# Designing an antibody against a DUF951 domain-containing protein

Target sequence: MAGIIPYEPGDIVEMKKKHPCGSSEWEILKAGADIKMKCMGCGHEVIIKRSLVQKNTKKLKKACN

Starting antibody Fv, with heavy (HC) and light (LC) chains each numbered sequentially: VH: QVQLQQSGPELVRPGVSVKISCKGSGYTFTKYIMHWVKQSHAESLEWIGVILPKNGKANYNQKFKDKATMTVDISSSTAYLELARLTSEDSAIYYCARLDLSYYAYDYWGQGTLVTVSS VL: DIVMTQTPKFLLVSAGDKVTITCKASQSIDIFLTWYQQKPGQSPKLLIYYASKRYAGVPDRFTGSGYGTDFTFTISTVQAEDLAVYFCQQTDWAPLTFGGGTKVEIK

Predicted structure:
Amino acid sequence: MAGIIPYEPGDIVEMKKKHPCGSSEWEILKAGADIKMKCMGCGHEVIIKRSLVQKNTKKLKKACN
Amino acid sequence: QVQLQQSGPELVRPGVSVKISCKGSGYTFTKYIMHWVKQSHAESLEWIGVILPKNGKANYNQKFKDKATMTVDISSSTAYLELARLTSEDSAIYYCARLDLSYYAYDYWGQGTLVTVSS
Amino acid sequence: DIVMTQTPKFLLVSAGDKVTITCKASQSIDIFLTWYQQKPGQSPKLLIYYASKRYAGVPDRFTGSGYGTDFTFTISTVQAEDLAVYFCQQTDWAPLTFGGGTKVEIK
Repeated sequence: MAGIIPYEPGDIVEMKKKHPCGSSEWEILKAGADIKMKCMGCGHEVIIKRSLVQKNTKKLKKACN
Repeated sequence: QVQLQQSGPELVRPGVSVKISCKGSGYTFTKYIMHWVKQSHAESLEWIGVILPKNGKANYNQKFKDKATMTVDISSSTAYLELARLTSEDSAIYYCARLDLSYYAYDYWGQGTLVTVSS
Repeated sequence: DIVMTQTPKFLLVSAGDKVTITCKASQSIDIFLTWYQQKPGQSPKLLIYYASKRYAGVPDRFTGSGYGTDFTFTISTVQAEDLAVYFCQQTDWAPLTFGGGTKVEIK
């Protein structure tokens, strides 16, 4: 199934680009057609379409559990 | 009543370092993000970097990583920009600016600190 | 780095004229484009955020539009106090890069 990345709450995504706070790491809070995630540097929360998050994902670190 | 008050102008010789201050008042210093910007002339603005006051973590424009050091002192609500080994190319006005993520913009700027490097 | 190309570099206009300034980004920045005004001897002042939203207290004659890579800033009826340098800035991703500025003078 190309194109679907299995984001789950607690996963850490490293994005290809840096947020204006200087961080590129985001914690997944909710995952569906839209992804809710929190910047690990500044705590800012965003809701972005899954397709855009997938396009910009460099690494996915799965939650330990 | 949000204010970013910067230290006064600096006239220095080449090779010296300077440290510019930026005191934030009228808001919770640790809840906002501080950026530094260089203005070499009226039509040239360059991003130096960002520092998070809550933990002191900084990220630099690669162009300035060997020139600039950003720090904060939470107890005095003050951000600092240190410029090392100054040359004439470092002569500029330096601004601190507060990033407000509600706007994704700099909603307040310091008044600027003129640094003049002369022989 | 996202390069912001701002045009024109200079405008000499009469009071009452329409001013149009453009910024082009080297890659998409969605709506994360900001416009600042810097009057002589002053620090920059926020005018427009999210490409098209006026900051509090900014007069209606200042407008912005655009999405993606192409952005426009307009002063519908320029006034004498609008003499300034205007800058765009992308705030999508660090490093936060600026356009080269547009100096607006009123004859």

Every structure and outcome here is a computed prediction, with no laboratory measurement behind it.

## 1. HC L101G + Y104S

HC Leu101 and Tyr104 both lie against target His19 and His44. Tyr104 also hydrogen-bonds to both and touches target Pro20. What happens when these side chains shrink?

Prediction: The variant ranks far lower, with no reliable binding mode. Removing both large side chains probably leaves the histidines uncovered.

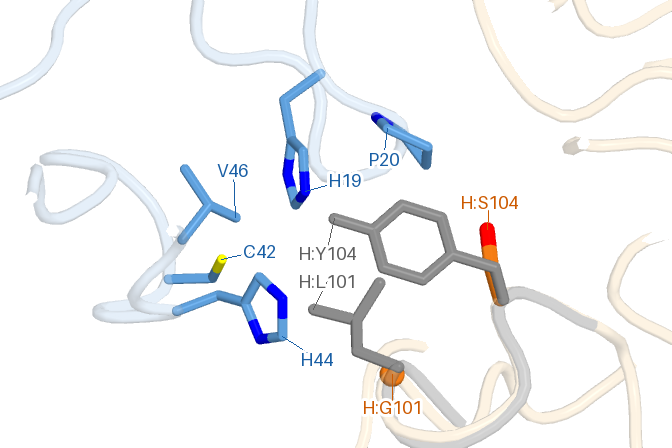
HC L101G + Y104S overlaid on the parent's pose near target His19, Pro20 and His44, with old side chains gray, new ones orange and target residues blue. Here and below, any dashes link polar atoms that lie close in one sampled model; the discussion ignores those that don't recur across predictions.

## 2. LC I31K + A94L

LC Ile31 has no stable target contact, while LC Ala94 shares a backbone hydrogen bond with target Lys18. How do lysine and leucine fare?

Prediction: The pair is predicted to improve binding and becomes the parent sequence. Leu94 keeps the bond and adds packing against target Lys18, His19 and Pro20. That extra nonpolar surface plausibly explains the gain, though Lys31, still without stable contacts, may contribute.

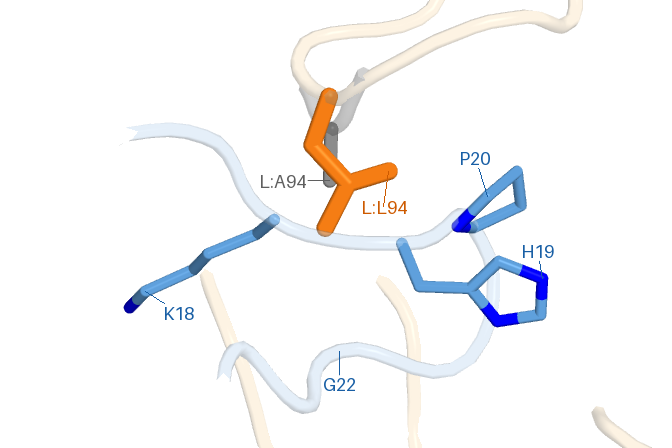
LC A94L beside target Lys18, His19 and Pro20.

## 3. HC N59R + L99I + LC L94V

HC Asn59 hydrogen-bonds to target Lys18 and the Gly22 backbone. HC Leu99 meets target Pro20, and LC Leu94 covers target residues 18–20. Can arginine and two beta-branched residues take over?

Prediction: The variant ranks much lower and cannot be placed confidently. Arginine may repel Lys18, or the branched residues may fit poorly around Pro20.

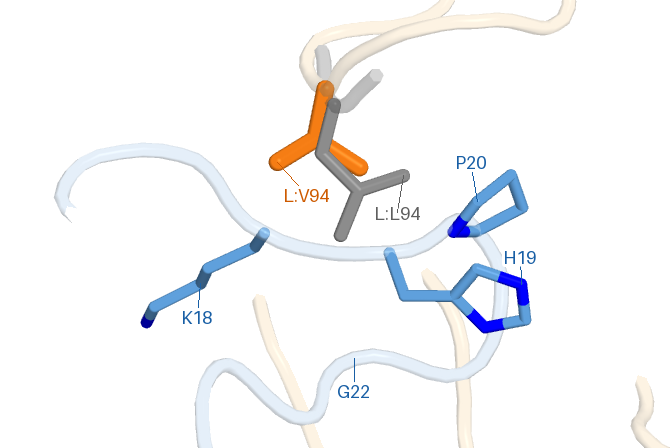
LC L94V overlaid on the parent's pose near target Lys18, His19 and Pro20.

## 4. HC L52T + L101I + LC L94R

HC Leu52 rests on target Gly41, HC Leu101 on target His19, Cys42 and His44, and LC Leu94 on target residues 18–20. What follows from replacing all three?

Prediction: These substitutions are predicted to destabilize the complex severely, leaving its geometry uncertain. Arg94 would bring positive charge near target Lys17 and Lys18, one of several possible causes.

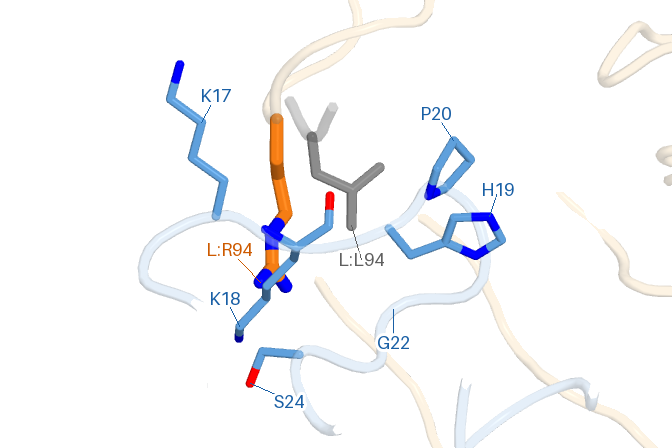
LC L94R overlaid on the parent's pose near target Lys17, Lys18 and Pro20.

## 5. HC L52V + L99E

HC Leu52 contacts target Gly41, and HC Leu99 contacts target Pro20. Do a shorter side chain and an acid suit these sites?

Prediction: Modelled binding is greatly diminished, and no dependable pose emerges. Burying a carboxylate against proline is likely costly, and valine may also lack the necessary reach.

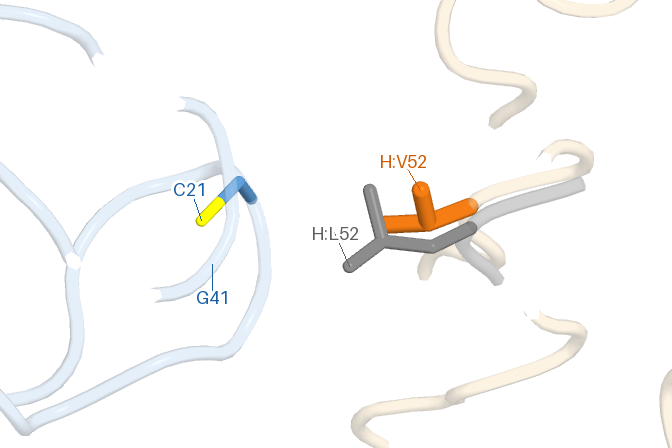
HC L52V overlaid on the parent's pose near target Cys21 and Gly41.

## 6. HC S102N + LC D92L

HC Ser102 makes no lasting target contact, and LC Asp92 only grazes target Pro20. Do such peripheral positions matter?

Prediction: The variant ranks higher and becomes the parent sequence. Asn102 stays out of contact, while Leu92 brushes target residues 18–20, Ile48 and Leu52. LC Phe32 gains packing on target Ile48, and LC Tyr67 on target Lys49, although HC Asn59 loses its bond to target Gly22. Removing a charge near hydrophobic residues may help the light chain settle.

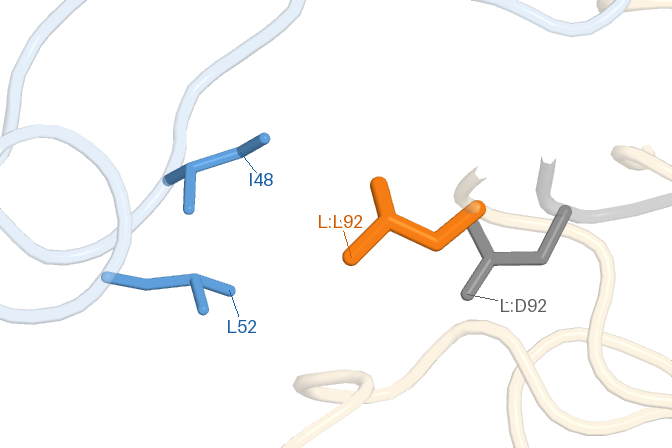
LC D92L with target Ile48 and Leu52.

## 7. HC L101G + A105N

HC Leu101 leans on target His19 and His44, whereas HC Ala105 has no regular partner on the target. How does CDR-H3 respond to glycine and asparagine?

Prediction: The pair is predicted to impair binding. Gly101 hardly reaches target His44, Asn105 adds no contact, and HC Tyr104 loses its His44 hydrogen bond. Either substitution could be unsettling the loop.

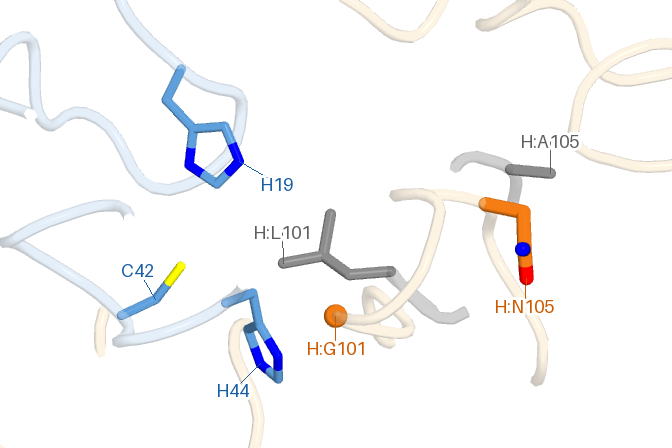
HC L101G + A105N near target His19, Cys42 and His44.

## 8. HC I33D + LC F32L

HC Ile33 sits against target Cys21, and LC Phe32 against target Val46 and Ile48. Can aspartate and leucine fill these roles?

Prediction: The variant falls far below the parent sequence, without a credible docked structure. Both sites seem to favor nonpolar packing, which aspartate supplies poorly and leucine may supply less fully than a ring.

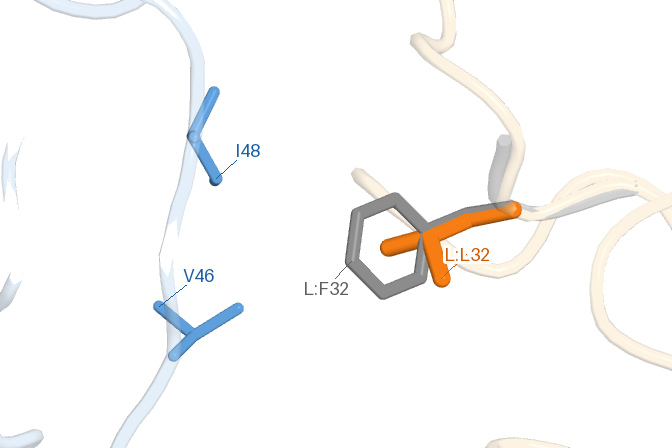
LC F32L overlaid on the parent's pose near target Val46 and Ile48.

## 9. HC N59Q + Y104T + LC F32Y

HC Asn59 hydrogen-bonds to target Lys18, HC Tyr104 engages target His19, Pro20 and His44, and LC Phe32 covers target Val46 and Ile48. What does changing all three do?

Prediction: The variant ranks lower. Gln59 preserves the Lys18 bond, but Thr104 only skims the target and Tyr32 loses Val46. Reduced aromatic packing may be responsible, despite a new hydrogen bond from the HC Leu101 backbone to target His44.

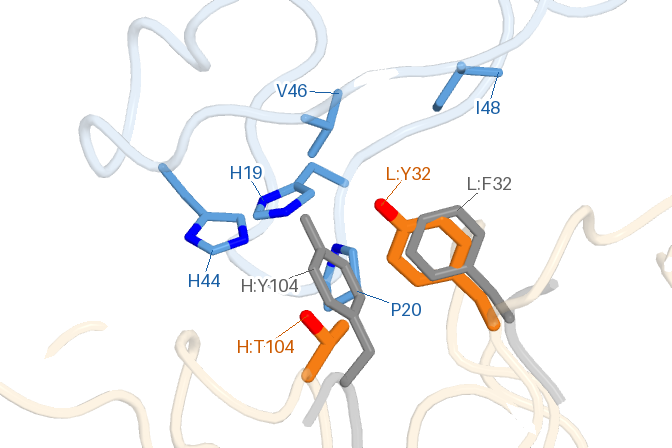
HC Y104T + LC F32Y near target His19, Pro20, His44, Val46 and Ile48.

## 10. HC P53V + L101G

HC Pro53 has no consistent target contact, and HC Leu101 touches target His19 and His44. How does Gly101 fare alongside Val53?

Prediction: The ranking is essentially unchanged, so the parent sequence stays. Val53 makes no contact, and both Gly101 and HC Tyr104 loosen their hold on target His44. In possible compensation, HC Ile33 reaches target Cys42 and LC Lys31 hydrogen-bonds to the target's Ile47 backbone.

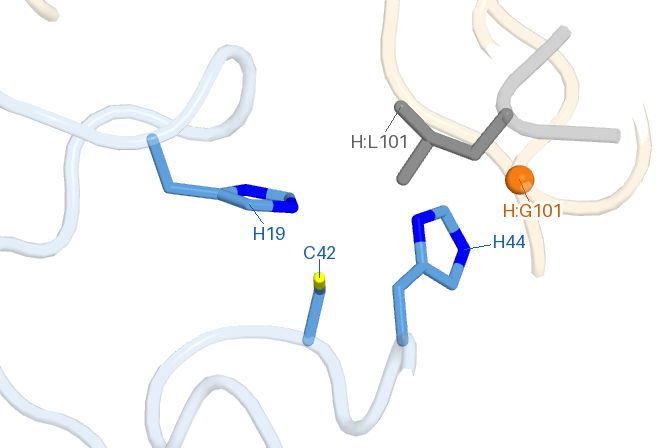
HC L101G near target His19, Cys42 and His44.

## 11. HC L99F + Y104S

HC Leu99 and Tyr104 both touch target Pro20, and Tyr104 hydrogen-bonds to target His19 and His44. What if position 99 gains a ring as position 104 loses one?

Prediction: The variant ranks about level with the parent sequence, which is kept. Ser104 loses contact, Phe99 holds Pro20, and HC Leu101 gains packing on target Cys42 and a bond from its backbone to His44. The same shift accompanies variant 9's decline, so Phe99 may help offset the missing tyrosine.

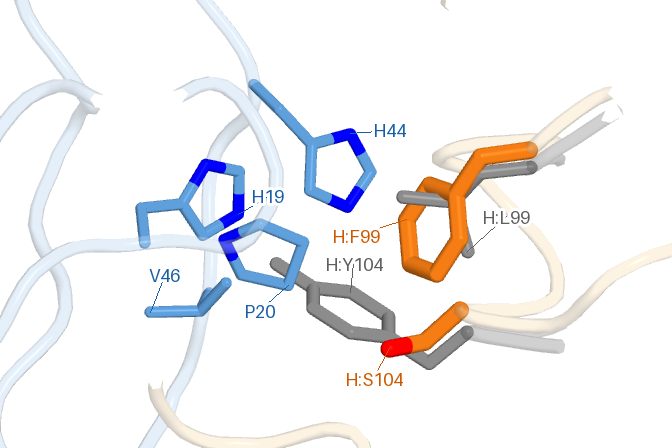
HC L99F + Y104S near target His19, Pro20 and His44.

## 12. HC N59I + LC F32L + L96Y

HC Asn59 bonds to target Lys18, LC Phe32 meets target Val46 and Ile48, and LC Leu96 touches target Pro20. Does the interface accept this combination?

Prediction: It is predicted to impair binding heavily, and no trustworthy pose results. Isoleucine's side chain cannot hydrogen-bond, tyrosine may crowd Pro20, and Leu32 is again a suspect.

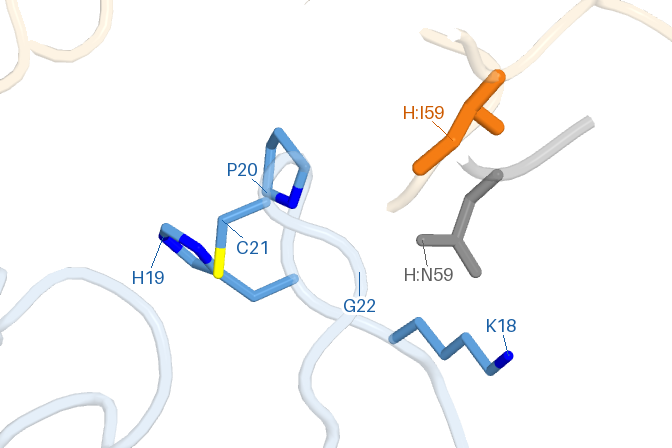
HC N59I overlaid on the parent's pose near target Lys18 and Gly22.

## 13. HC G56L + L101G + Y106F

HC Gly56 and Tyr106 lack steady target contacts, while HC Leu101 packs against target His19 and His44. What do these three substitutions do together?

Prediction: They are predicted to boost binding, giving a new parent sequence. Leu56 and Phe106 stay out of contact, and Gly101 just grazes His44. HC Tyr104 trades its His44 hydrogen bond for one to the target's Glu45 backbone, LC Asp30 gains packing on target Ile48, and HC His35 loses its bond to target Pro20. Glycine may give Tyr104 room, but its mixed results suggest that the accompanying substitutions matter.

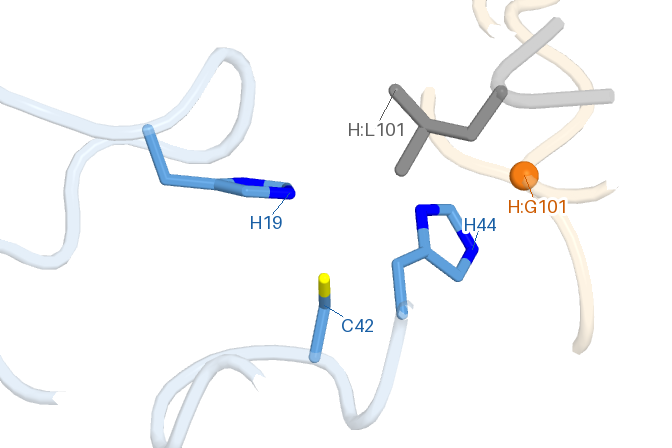
HC L101G beside target His19, Cys42 and His44.

## 14. HC V50I + Y104N

HC Val50 contacts target Cys21, and HC Tyr104 now spans target His19, Pro20, His44, Glu45 and Val46. How do isoleucine and asparagine compare?

Prediction: The variant ranks far lower. Ile50 retains Cys21, but Asn104 scarcely reaches His19, and HC His35 loses its packing on Pro20. With HC Leu101 already gone, little may remain to compensate for the ring.

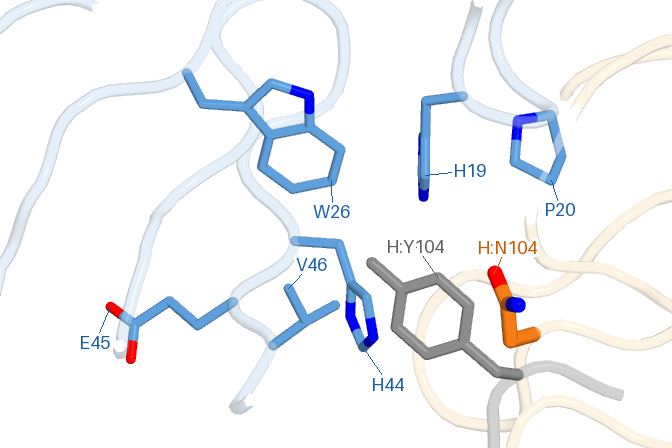
HC Y104N near target His19, Pro20, His44, Glu45 and Val46.

## 15. LC I29V + D30T

LC Ile29 lightly touches target Leu52. LC Asp30 rests on target Ile48 and hydrogen-bonds to the target's Lys49 backbone. What do two modest changes in CDR-L1 bring?

Prediction: They are predicted to destabilize the complex sharply, leaving no convincing pose. Threonine may miss the backbone bond, or valine may alter the loop's shape.

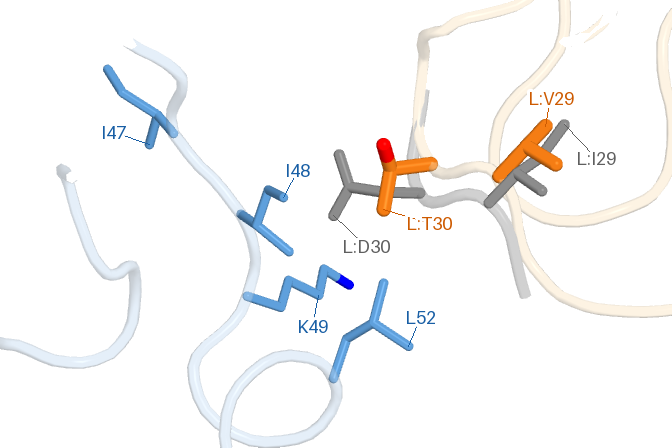
LC I29V + D30T overlaid on the parent's pose near target Ile48, Lys49 and Leu52.

## What the predictions favor

Variant 13 is the best design and ranks far above the start, with a confidently modelled interface. It carries HC G56L + L101G + S102N + Y106F and LC I31K + D92L + A94L.

Final sequence: VH: QVQLQQSGPELVRPGVSVKISCKGSGYTFTKYIMHWVKQSHAESLEWIGVILPKNLKANYNQKFKDKATMTVDISSSTAYLELARLTSEDSAIYYCARLDGNYYAFDYWGQGTLVTVSS VL: DIVMTQTPKFLLVSAGDKVTITCKASQSIDKFLTWYQQKPGQSPKLLIYYASKRYAGVPDRFTGSGYGTDFTFTISTVQAEDLAVYFCQQTLWLPLTFGGGTKVEIK

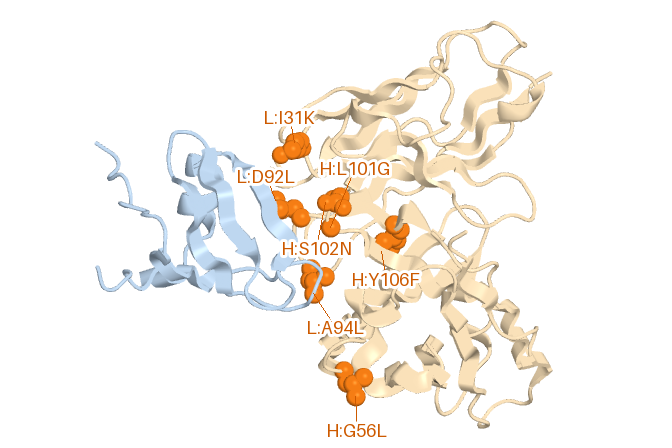
The final complex, with the target pale blue, the binder pale orange and substituted side chains as orange spheres.

The predictions favor nonpolar cover for the target's Lys18–Gly22 loop. LC Leu94, LC Leu96 and HC His35 surround target Pro20, while HC Ile33, Val50 and Leu52 enclose target Cys21. Hydrogen bonds from HC Asn59 and the LC Leu94 backbone hold target Lys18. LC Gln27 bonds to target Lys17, and LC Trp93 packs against target Met15, Lys17 and Asn56.

Along the target's His44–Lys49 strand, they favor aromatic packing and bonds to the backbone. HC Tyr104 bridges loop and strand, LC Phe32 covers target Val46 and Ile48, and LC Tyr67 meets target Lys49. HC Tyr104, LC Lys31 and LC Asp30 bond to the backbone of target Glu45, Ile47 and Lys49, respectively.

Avoid introducing charge at HC 33, 59 or 99 or LC 94, shortening HC Leu52, replacing LC Phe32, disturbing LC 29–30, or shrinking HC Tyr104 without compensation. Because every variant combines substitutions, these are trends rather than isolated effects.